Minibinder design against a DUF2007 domain-containing protein

The site on this DUF2007 domain-containing protein from Gammaproteobacteria mixes exposed hydrophobic side chains with acidic and other polar ones, spread over a helix and nearby loops. A binder has to cover the greasy parts without stranding polar groups away from water. Every structure and binding outcome here is a computational prediction, not a measurement.

Target sequence: MELVYTHPSHLVVAQARHALERLAIPCVVHNEYAAGAAGELAPIDTWPELWVTRSRDAERARLAIERAQAAIEEADWRCPRCASESPATFEFCWHCGQGRSGG

Starting binder, a 76-residue helical design: SPYAARVASILLRILYEAESEEEGRERVRFHISKMSFDKIVNLLIYLHPRIPDDEKGQELIALAEEAWAEKMREQQ

Modelled complex:
Amino acid sequence: MELVYTHPSHLVVAQARHALERLAIPCVVHNEYAAGAAGELAPIDTWPELWVTRSRDAERARLAIERAQAAIEEADWRCPRCASESPATFEFCWHCGQGRSGG
Amino acid sequence: SPYAARVASILLRILYEAESEEEGRERVRFHISKMSFDKIVNLLIYLHPRIPDDEKGQELIALAEEAWAEKMREQQ
Repeated sequence: MELVYTHPSHLVVAQARHALERLAIPCVVHNEYAAGAAGELAPIDTWPELWVTRSRDAERARLAIERAQAAIEEADWRCPRCASESPATFEFCWHCGQGRSGG
Repeated sequence: SPYAARVASILLRILYEAESEEEGRERVRFHISKMSFDKIVNLLIYLHPRIPDDEKGQELIALAEEAWAEKMREQQ
């Protein structure tokens, strides 16, 4: 086993684990809920840890985590019905509910 | 992230501007339910240290946590 990522927030470690699972990389998390609640930070000596079960996966696991954490900013889109601007992550206009592609 | 800040701002505006509290919650829940797991996590990371005492902020955090928990169950 090899440690590939750690962070004081279990939410950040869960995001990193999800990136490895999408690539079918076997992994485990230690100290997942040391802070006790979502969004809380763990004490420094009990930070959640993401481990790959096979050391040969460690380098590609680290790269996958880096890519998943890199923000790719996409432009806001303008609603064809009401002209309100919505973030790229919204499938529907935040103001009127119109679908992004005219649906 | 800048995306999380924009998303949070818009969702809070929906909660503050809705005609009723229930309408606001339903509209916000709808948008969060369409977000991917990673986007919900980014939203929670942004909100948690920044909205400790705002009533609508606490409601937004609760709605996002509900969606996060649902996504976690789907990945088991």

Each candidate is made from the current lead and compared with it, and its mutations carry forward only if it takes over. Residues belong to the binder unless assigned to the target.

The first candidate combines Lys34 to Asn with Trp68 to Phe. Lys34 lies against target Glu91, and Trp68 against target His10 and Leu11. The variant is predicted to bind more tightly and becomes the lead. Asn34 meets target Phe92, while Phe68 covers target Leu11 and Ala14. The smaller ring may sit better on the target helix, though either mutation could be responsible.

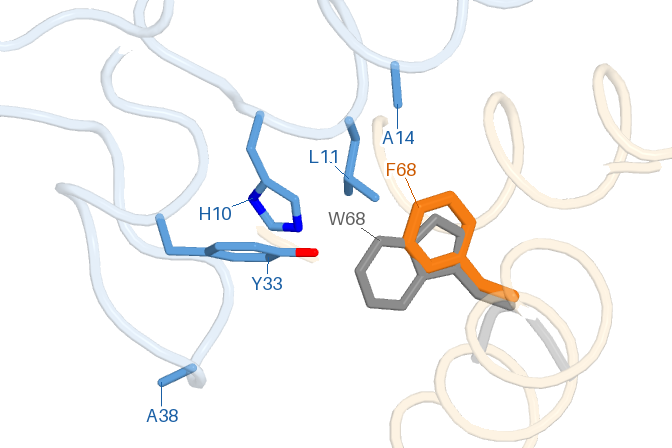
Trp68 to Phe near target His10, Leu11 and Ala14, with the old side chain gray, the new one orange and target residues blue. Here and below, any dashes link polar atoms that lie close in one sampled model; the discussion ignores those that don't recur across predictions.

Leu11 to Val comes with Met72 to Phe. Leu11, in helix 1, rests on target Phe90, and Met72 grazes target Glu32. The prediction flags an affinity loss. No reliable pose emerges, so the cause is uncertain, but valine may be too short to reach the target's ring.

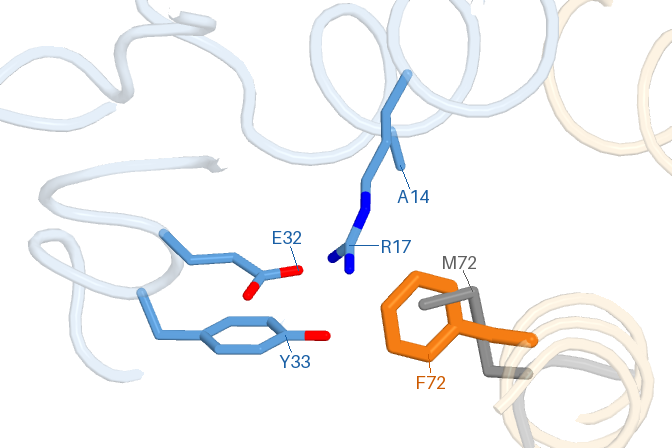
Met72 to Phe near target Ala14, Arg17, Glu32 and Tyr33.

Next are Val7 to Leu, Lys39 to Trp and Phe68 to Met. On the target, Val7 touches Pro87, Thr89 and Phe90, Lys39 touches Thr89, and Phe68 covers Leu11 and Ala14. The expectation is that binding weakens. Trp39 adds target Ile72, but Leu7 loses target Thr89 and Met68 loses target Ala14. Flexible methionine may cover the helix less well than a flat ring.

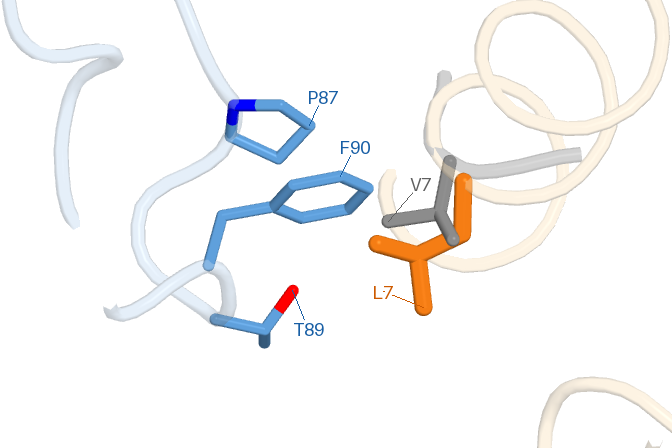
Val7 to Leu near target Pro87, Thr89 and Phe90.

Another candidate carries Tyr3 to Thr, Arg6 to Glu, Asn34 to Asp and Phe37 to Tyr. Tyr3 lies on target Glu73, Arg6 forms a salt bridge with target Asp76, Asn34 touches target Phe92, and Phe37 covers target Ala14 and His18. It is predicted to be a far weaker binder, with no dependable placement. One plausible cause is that Glu6 turns attraction to an acidic loop into repulsion.

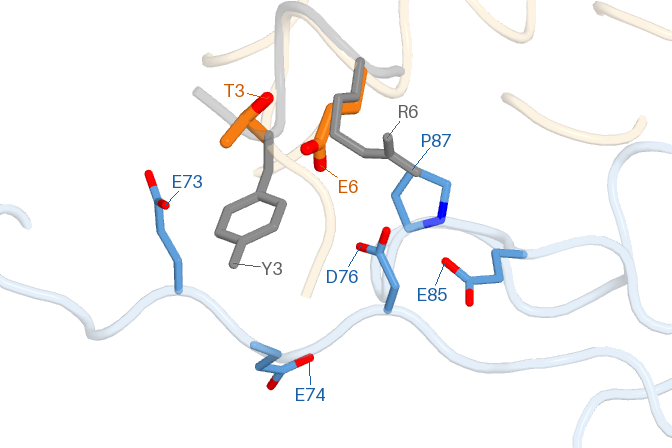
Tyr3 to Thr and Arg6 to Glu, overlaid on the lead's pose, near target Glu73, Glu74 and Asp76.

Ile10 to Val, Asn42 to Ala, Leu44 to Ile and Glu65 to Asp go in together. Ile10 sits against target Pro87, Phe90 and Trp94, and Asn42 hydrogen-bonds to target Gln15. Leu44 touches target Leu11, and Glu65 brushes target Ala38. Computed affinity falls sharply, and the pose is unresolved. Alanine cannot make the side-chain hydrogen bond, which may account for part of the loss.

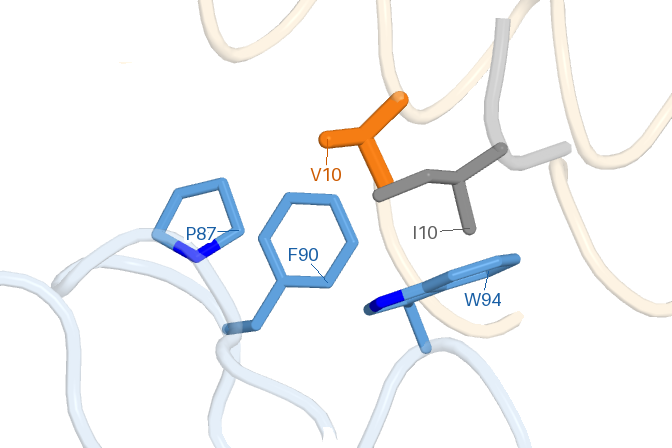
Ile10 to Val near target Pro87, Phe90 and Trp94.

Tyr3 to Leu replaces the ring lying on target Glu73. Taken alone, this mutation is predicted to tighten binding, and the candidate becomes the lead. Leu3 settles on target Pro87, probably a better partner for a hydrophobic side chain than glutamate is. Elsewhere, Met35 reaches target Phe90 and Lys39 pairs with target Glu74.

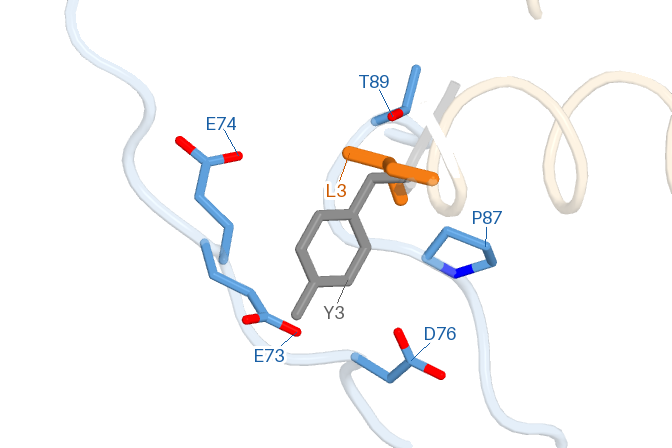
Tyr3 to Leu near target Glu73, Pro87 and Thr89.

The next set is Met35 to Ser, Asn42 to His and Gln75 to Lys. Met35, in a loop, covers target Thr89 and Phe90, while Asn42 and Gln75 hydrogen-bond to target Gln15 and His18 respectively. The forecast is a large affinity loss. Without a trustworthy pose, lost hydrophobic cover and disturbed hydrogen bonds remain equally possible explanations.

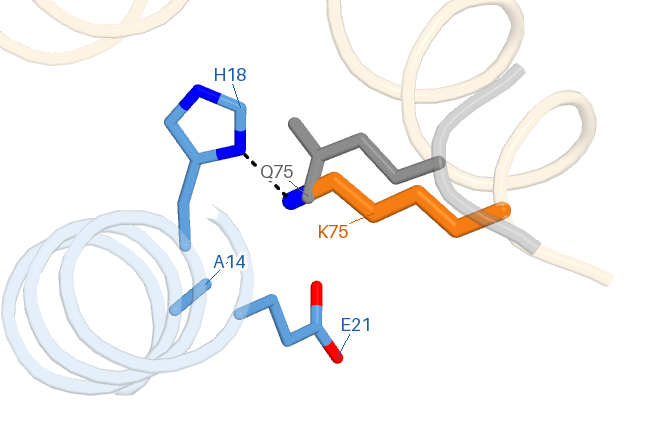
Gln75 to Lys near target Ala14, His18 and Glu21.

Arg13 to Ile accompanies Phe37 to Met. Arg13 lies along target Trp94, and Phe37 on target Ala14 and His18. Binding is expected to stay about the same, so the lead stands. Ile13 keeps the tryptophan contact, but Met37 finds no steady partner and the pose shifts. Asp38 loses its links to target Gln15 and Arg22, perhaps offset by new hydrogen bonds from helix 1 to target Glu73 and Glu74.

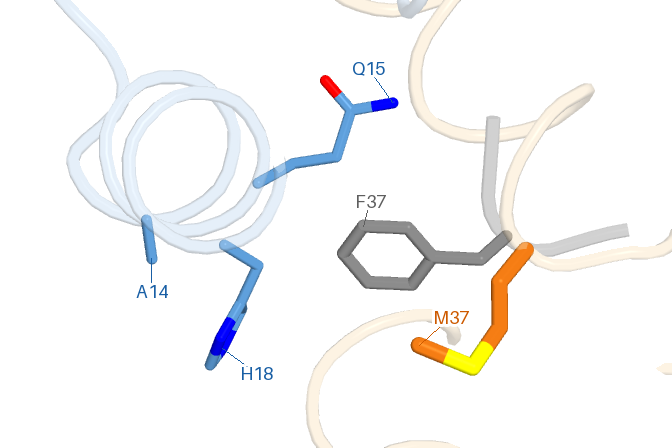
Phe37 to Met near target Ala14, Gln15 and His18.

Arg13 to Gln and Ile14 to Thr change residues resting on target Trp94, while Phe68 to Tyr alters the ring over target His10, Leu11 and Ala14. This candidate is modelled as the much weaker binder. Gln13 and Thr14 only skim the tryptophan, and Tyr68 retains just target Leu11. Added polarity probably suits these patches poorly.

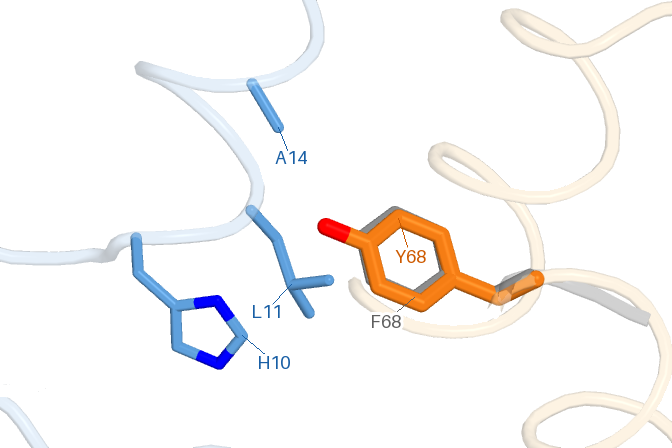
Phe68 to Tyr near target His10, Leu11 and Ala14.

In helix 3, Asp38 to Asn is paired with Ile45 to Leu. Asp38 has a backbone hydrogen bond to target Gln15 and a salt bridge to target Arg22, and Ile45 touches target Leu11. Predicted affinity rises, and both mutations enter the lead. Asn38 keeps the hydrogen bond without the salt bridge, while Leu45 spans target Leu11 and Val12. The broader hydrophobic contact may outweigh the lost charge pair.

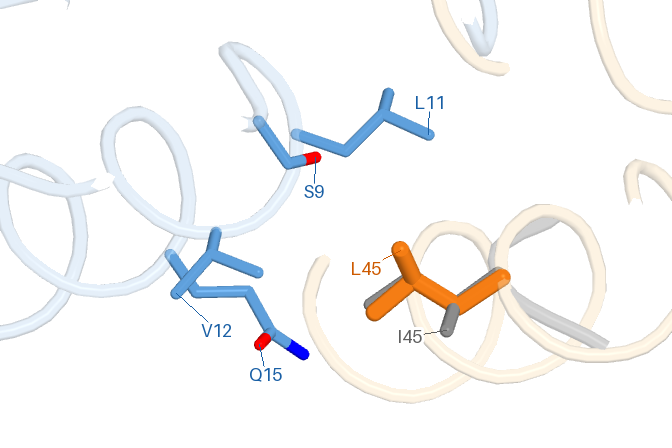
Ile45 to Leu near target Leu11, Val12 and Gln15.

Val7 to Thr, Lys39 to Ser and Pro49 to Asp follow. Val7 contacts target Pro87, Thr89 and Phe90, Lys39 pairs with target Glu74 and touches target Thr89, and Pro49 has no steady partner. The variant is expected to bind more tightly and takes the lead. Thr7 hydrogen-bonds to target Thr89, Ser39 gives up the salt bridge, and Asp49 stays clear. Threonine may help by adding a hydroxyl to a valine-like shape, though its share is not isolated.

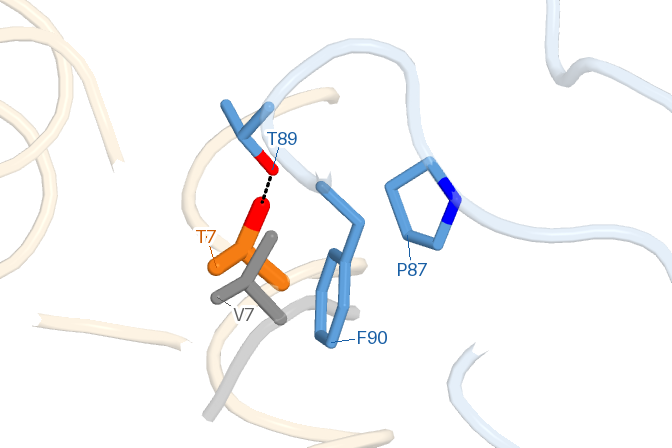
Val7 to Thr near target Pro87, Thr89 and Phe90.

Pro2 to Arg and Lys56 to Arg alter positions with no lasting target contact. The prediction flags little change in affinity, and neither is kept. Arg2 only brushes target Glu73 and Arg56 remains unengaged, so the residues probably have little to contribute.

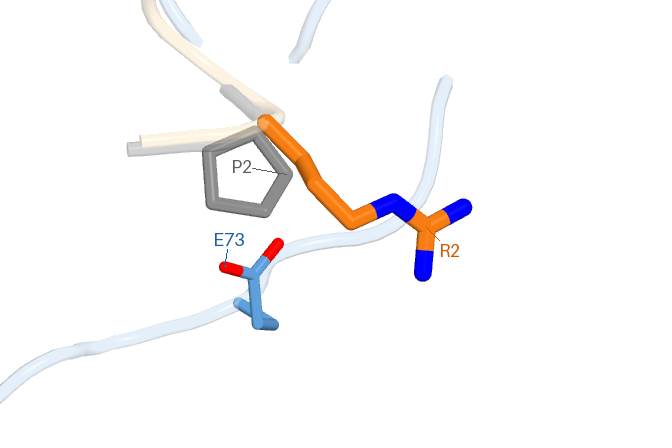
Pro2 to Arg near target Glu73.

Pro2 to Arg returns with Ile10 to Val, pairing the unengaged position with one against target Pro87, Phe90 and Trp94. Binding is expected to be roughly unchanged, and the lead stays. Val10 keeps those partners, apparently with little need for the missing carbon.

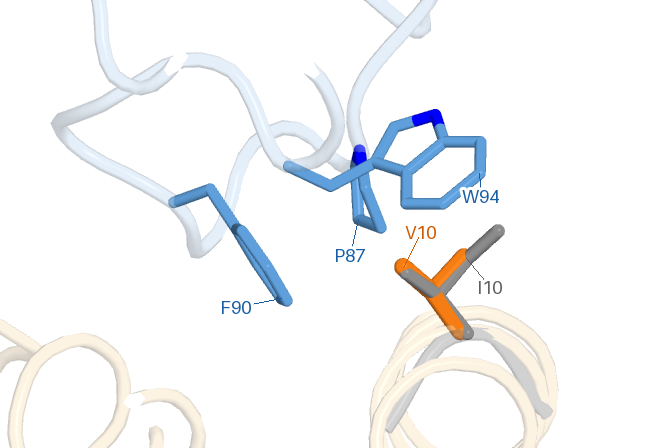
Ile10 to Val beside target Pro87, Phe90 and Trp94.

Leu45 to Phe enlarges the side chain on target Leu11 and Val12. The result is predicted to be a far weaker binder. Phe45 keeps target Val12 but trades target Leu11 for target His7. Since isoleucine and leucine both fit here, the ring is probably too bulky or rigid to sit against target Leu11.

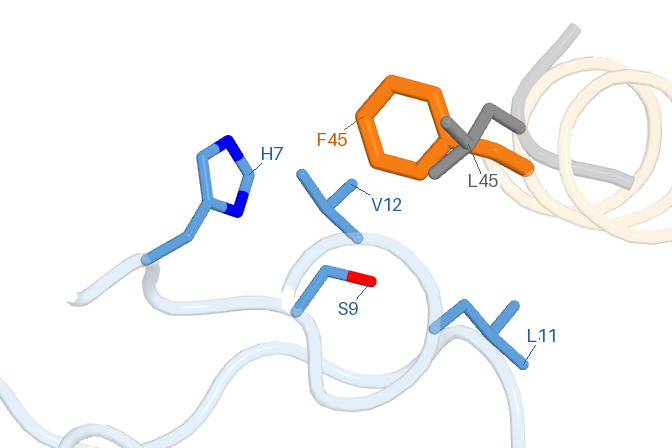
Leu45 to Phe near target His7, Leu11 and Val12.

Arg6 to His, Asn42 to Leu, Leu44 to Phe and Phe68 to Tyr come together. On the target, the old residues respectively pair with Asp76, hydrogen-bond to Gln15, touch Leu11, and cover His10, Leu11 and Ala14. Computed affinity drops steeply. His6 holds target Asp76 by a hydrogen bond in place of the salt bridge, Leu42 turns to target Ile72, Phe44 adds target Ala38, and Tyr68 again keeps only target Leu11. The new packing seems not to repay the lost interactions.

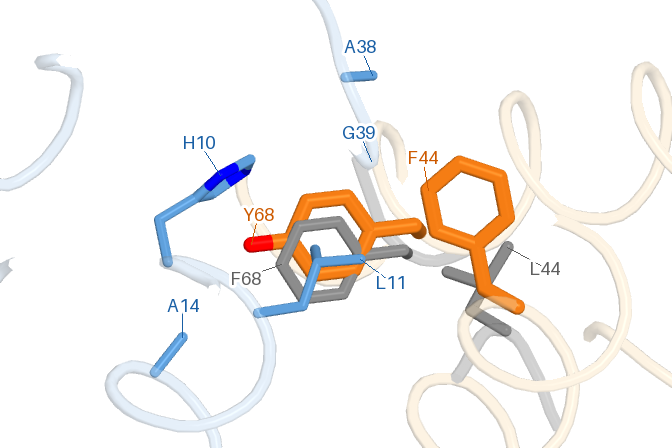
Phe68 to Tyr and Leu44 to Phe near target His10, Leu11, Ala14 and Ala38.

His31 to Glu joins Phe37 to Tyr. His31, in helix 2, lies on target Phe90 and Phe92, and Phe37 on target Ala14 and His18. The variant is predicted to bind much less tightly. Glu31 keeps the same neighbors, and Tyr37 hydrogen-bonds to the backbone of target Ala14, while Phe68 loses target His10 and Ala14. A carboxylate against aromatic rings may be costly, as may the disturbance to Phe68.

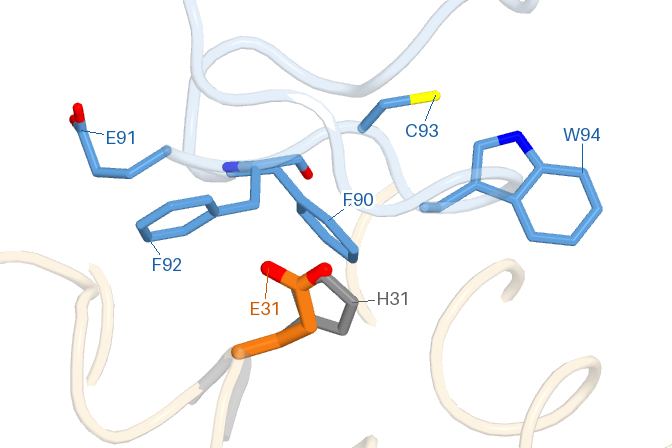
His31 to Glu near target Phe90, Glu91 and Phe92.

Ile10 to Val now appears alone, at the position facing target Pro87, Phe90 and Trp94. The forecast is essentially no change in affinity, and Ile10 stays. Valine preserves those contacts, suggesting that the earlier steep loss involving it arose from the accompanying mutations.

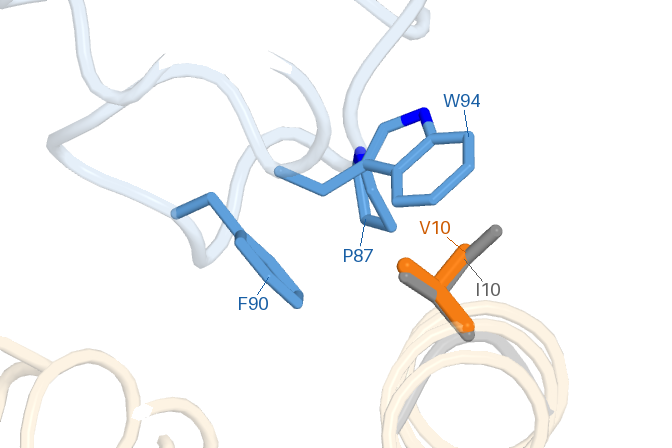
Ile10 to Val facing target Pro87, Phe90 and Trp94.

Pro2 to Arg, Asp54 to Ser and Gln75 to Ser form another candidate. Of the old residues, only Gln75 engages the target, hydrogen-bonding to its His18. Binding is expected to remain similar, so none carries forward. Arg2 grazes target Glu73, Ser54 stays clear, and Ser75 skims target Arg17 and Glu21. The hydrogen bond appears dispensable.

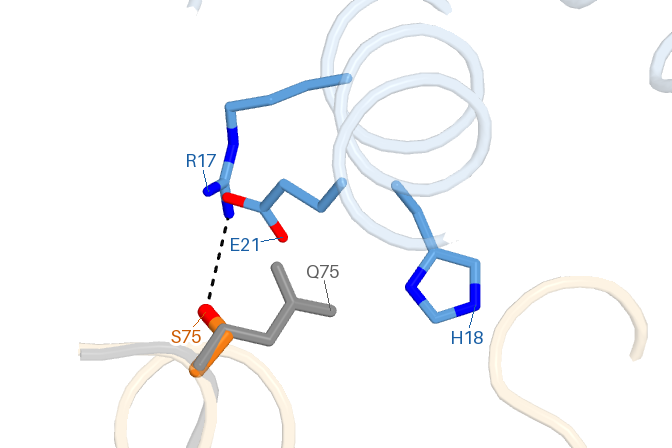
Gln75 to Ser near target Arg17, His18 and Glu21.

Arg27 to Ala, Ala64 to Gly, Met72 to Tyr and Gln75 to Met are combined. Arg27 hydrogen-bonds to the backbone of target Trp94, Ala64 has no steady partner, Met72 touches target Ala14, and Gln75 hydrogen-bonds to target His18. The candidate is modelled as the stronger binder and becomes the lead. Ala27 and Gly64 stay off the target, and Met75 lies on target His18. Tyr72 covers target Ala14, Arg17 and Glu32 and hydrogen-bonds to the charged pair. That blend of ring and hydroxyl may drive the gain, although it is not tested alone.

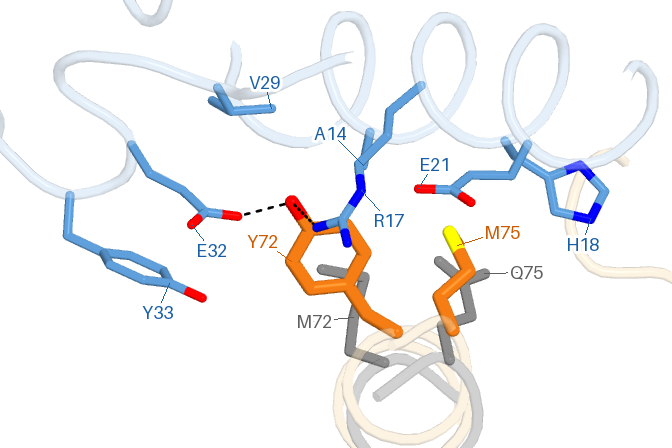
Met72 to Tyr and Gln75 to Met near target Ala14, Arg17, His18 and Glu32.

This is the best design overall, with a confidently modelled interface and far stronger predicted binding than the start.

Final sequence: SPLAARTASILLRILYEAESEEEGREAVRFHISNMSFNSIVNLLLYLHDRIPDDEKGQELIALGEEAFAEKYREMQ

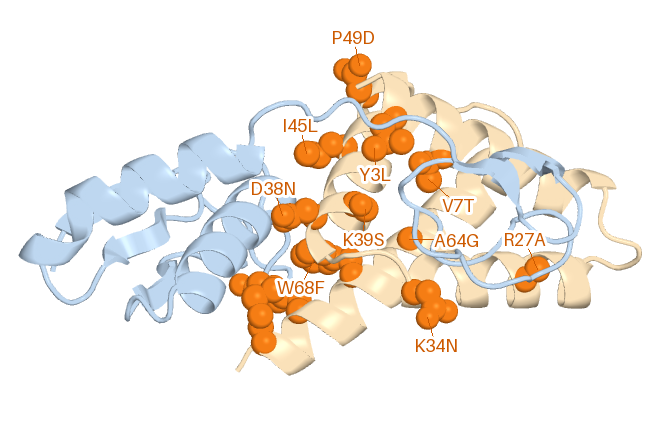
The final complex, with the target pale blue, the binder pale orange and side chains that differ from the start as orange spheres.

Against the target loop containing Pro87, Phe90, Phe92 and Trp94, the predictions favor mostly nonpolar cover: Leu3, Ile or Val at 10, Leu11, Ile14, Phe30, His31 and Met35, with Arg or Ile at 13. Over the target helix bearing Leu11, Val12, Ala14 and His18, they favor Val41, Leu44 and Leu45 alongside Phe37 and Phe68. The favored polar groups have specific partners: Arg6 with target Asp76, Thr7 with target Thr89, Asn42 with target Gln15, and Tyr72 with target Arg17 and Glu32.

The clearest thing to avoid is Phe at 45, which lowers predicted affinity sharply by itself. With less certainty, because these changes come in combinations, the predictions also disfavor acids at 6 or 31, small polar residues at 13, 14 or 35, tyrosine at 37 or 68, and replacing Asn42.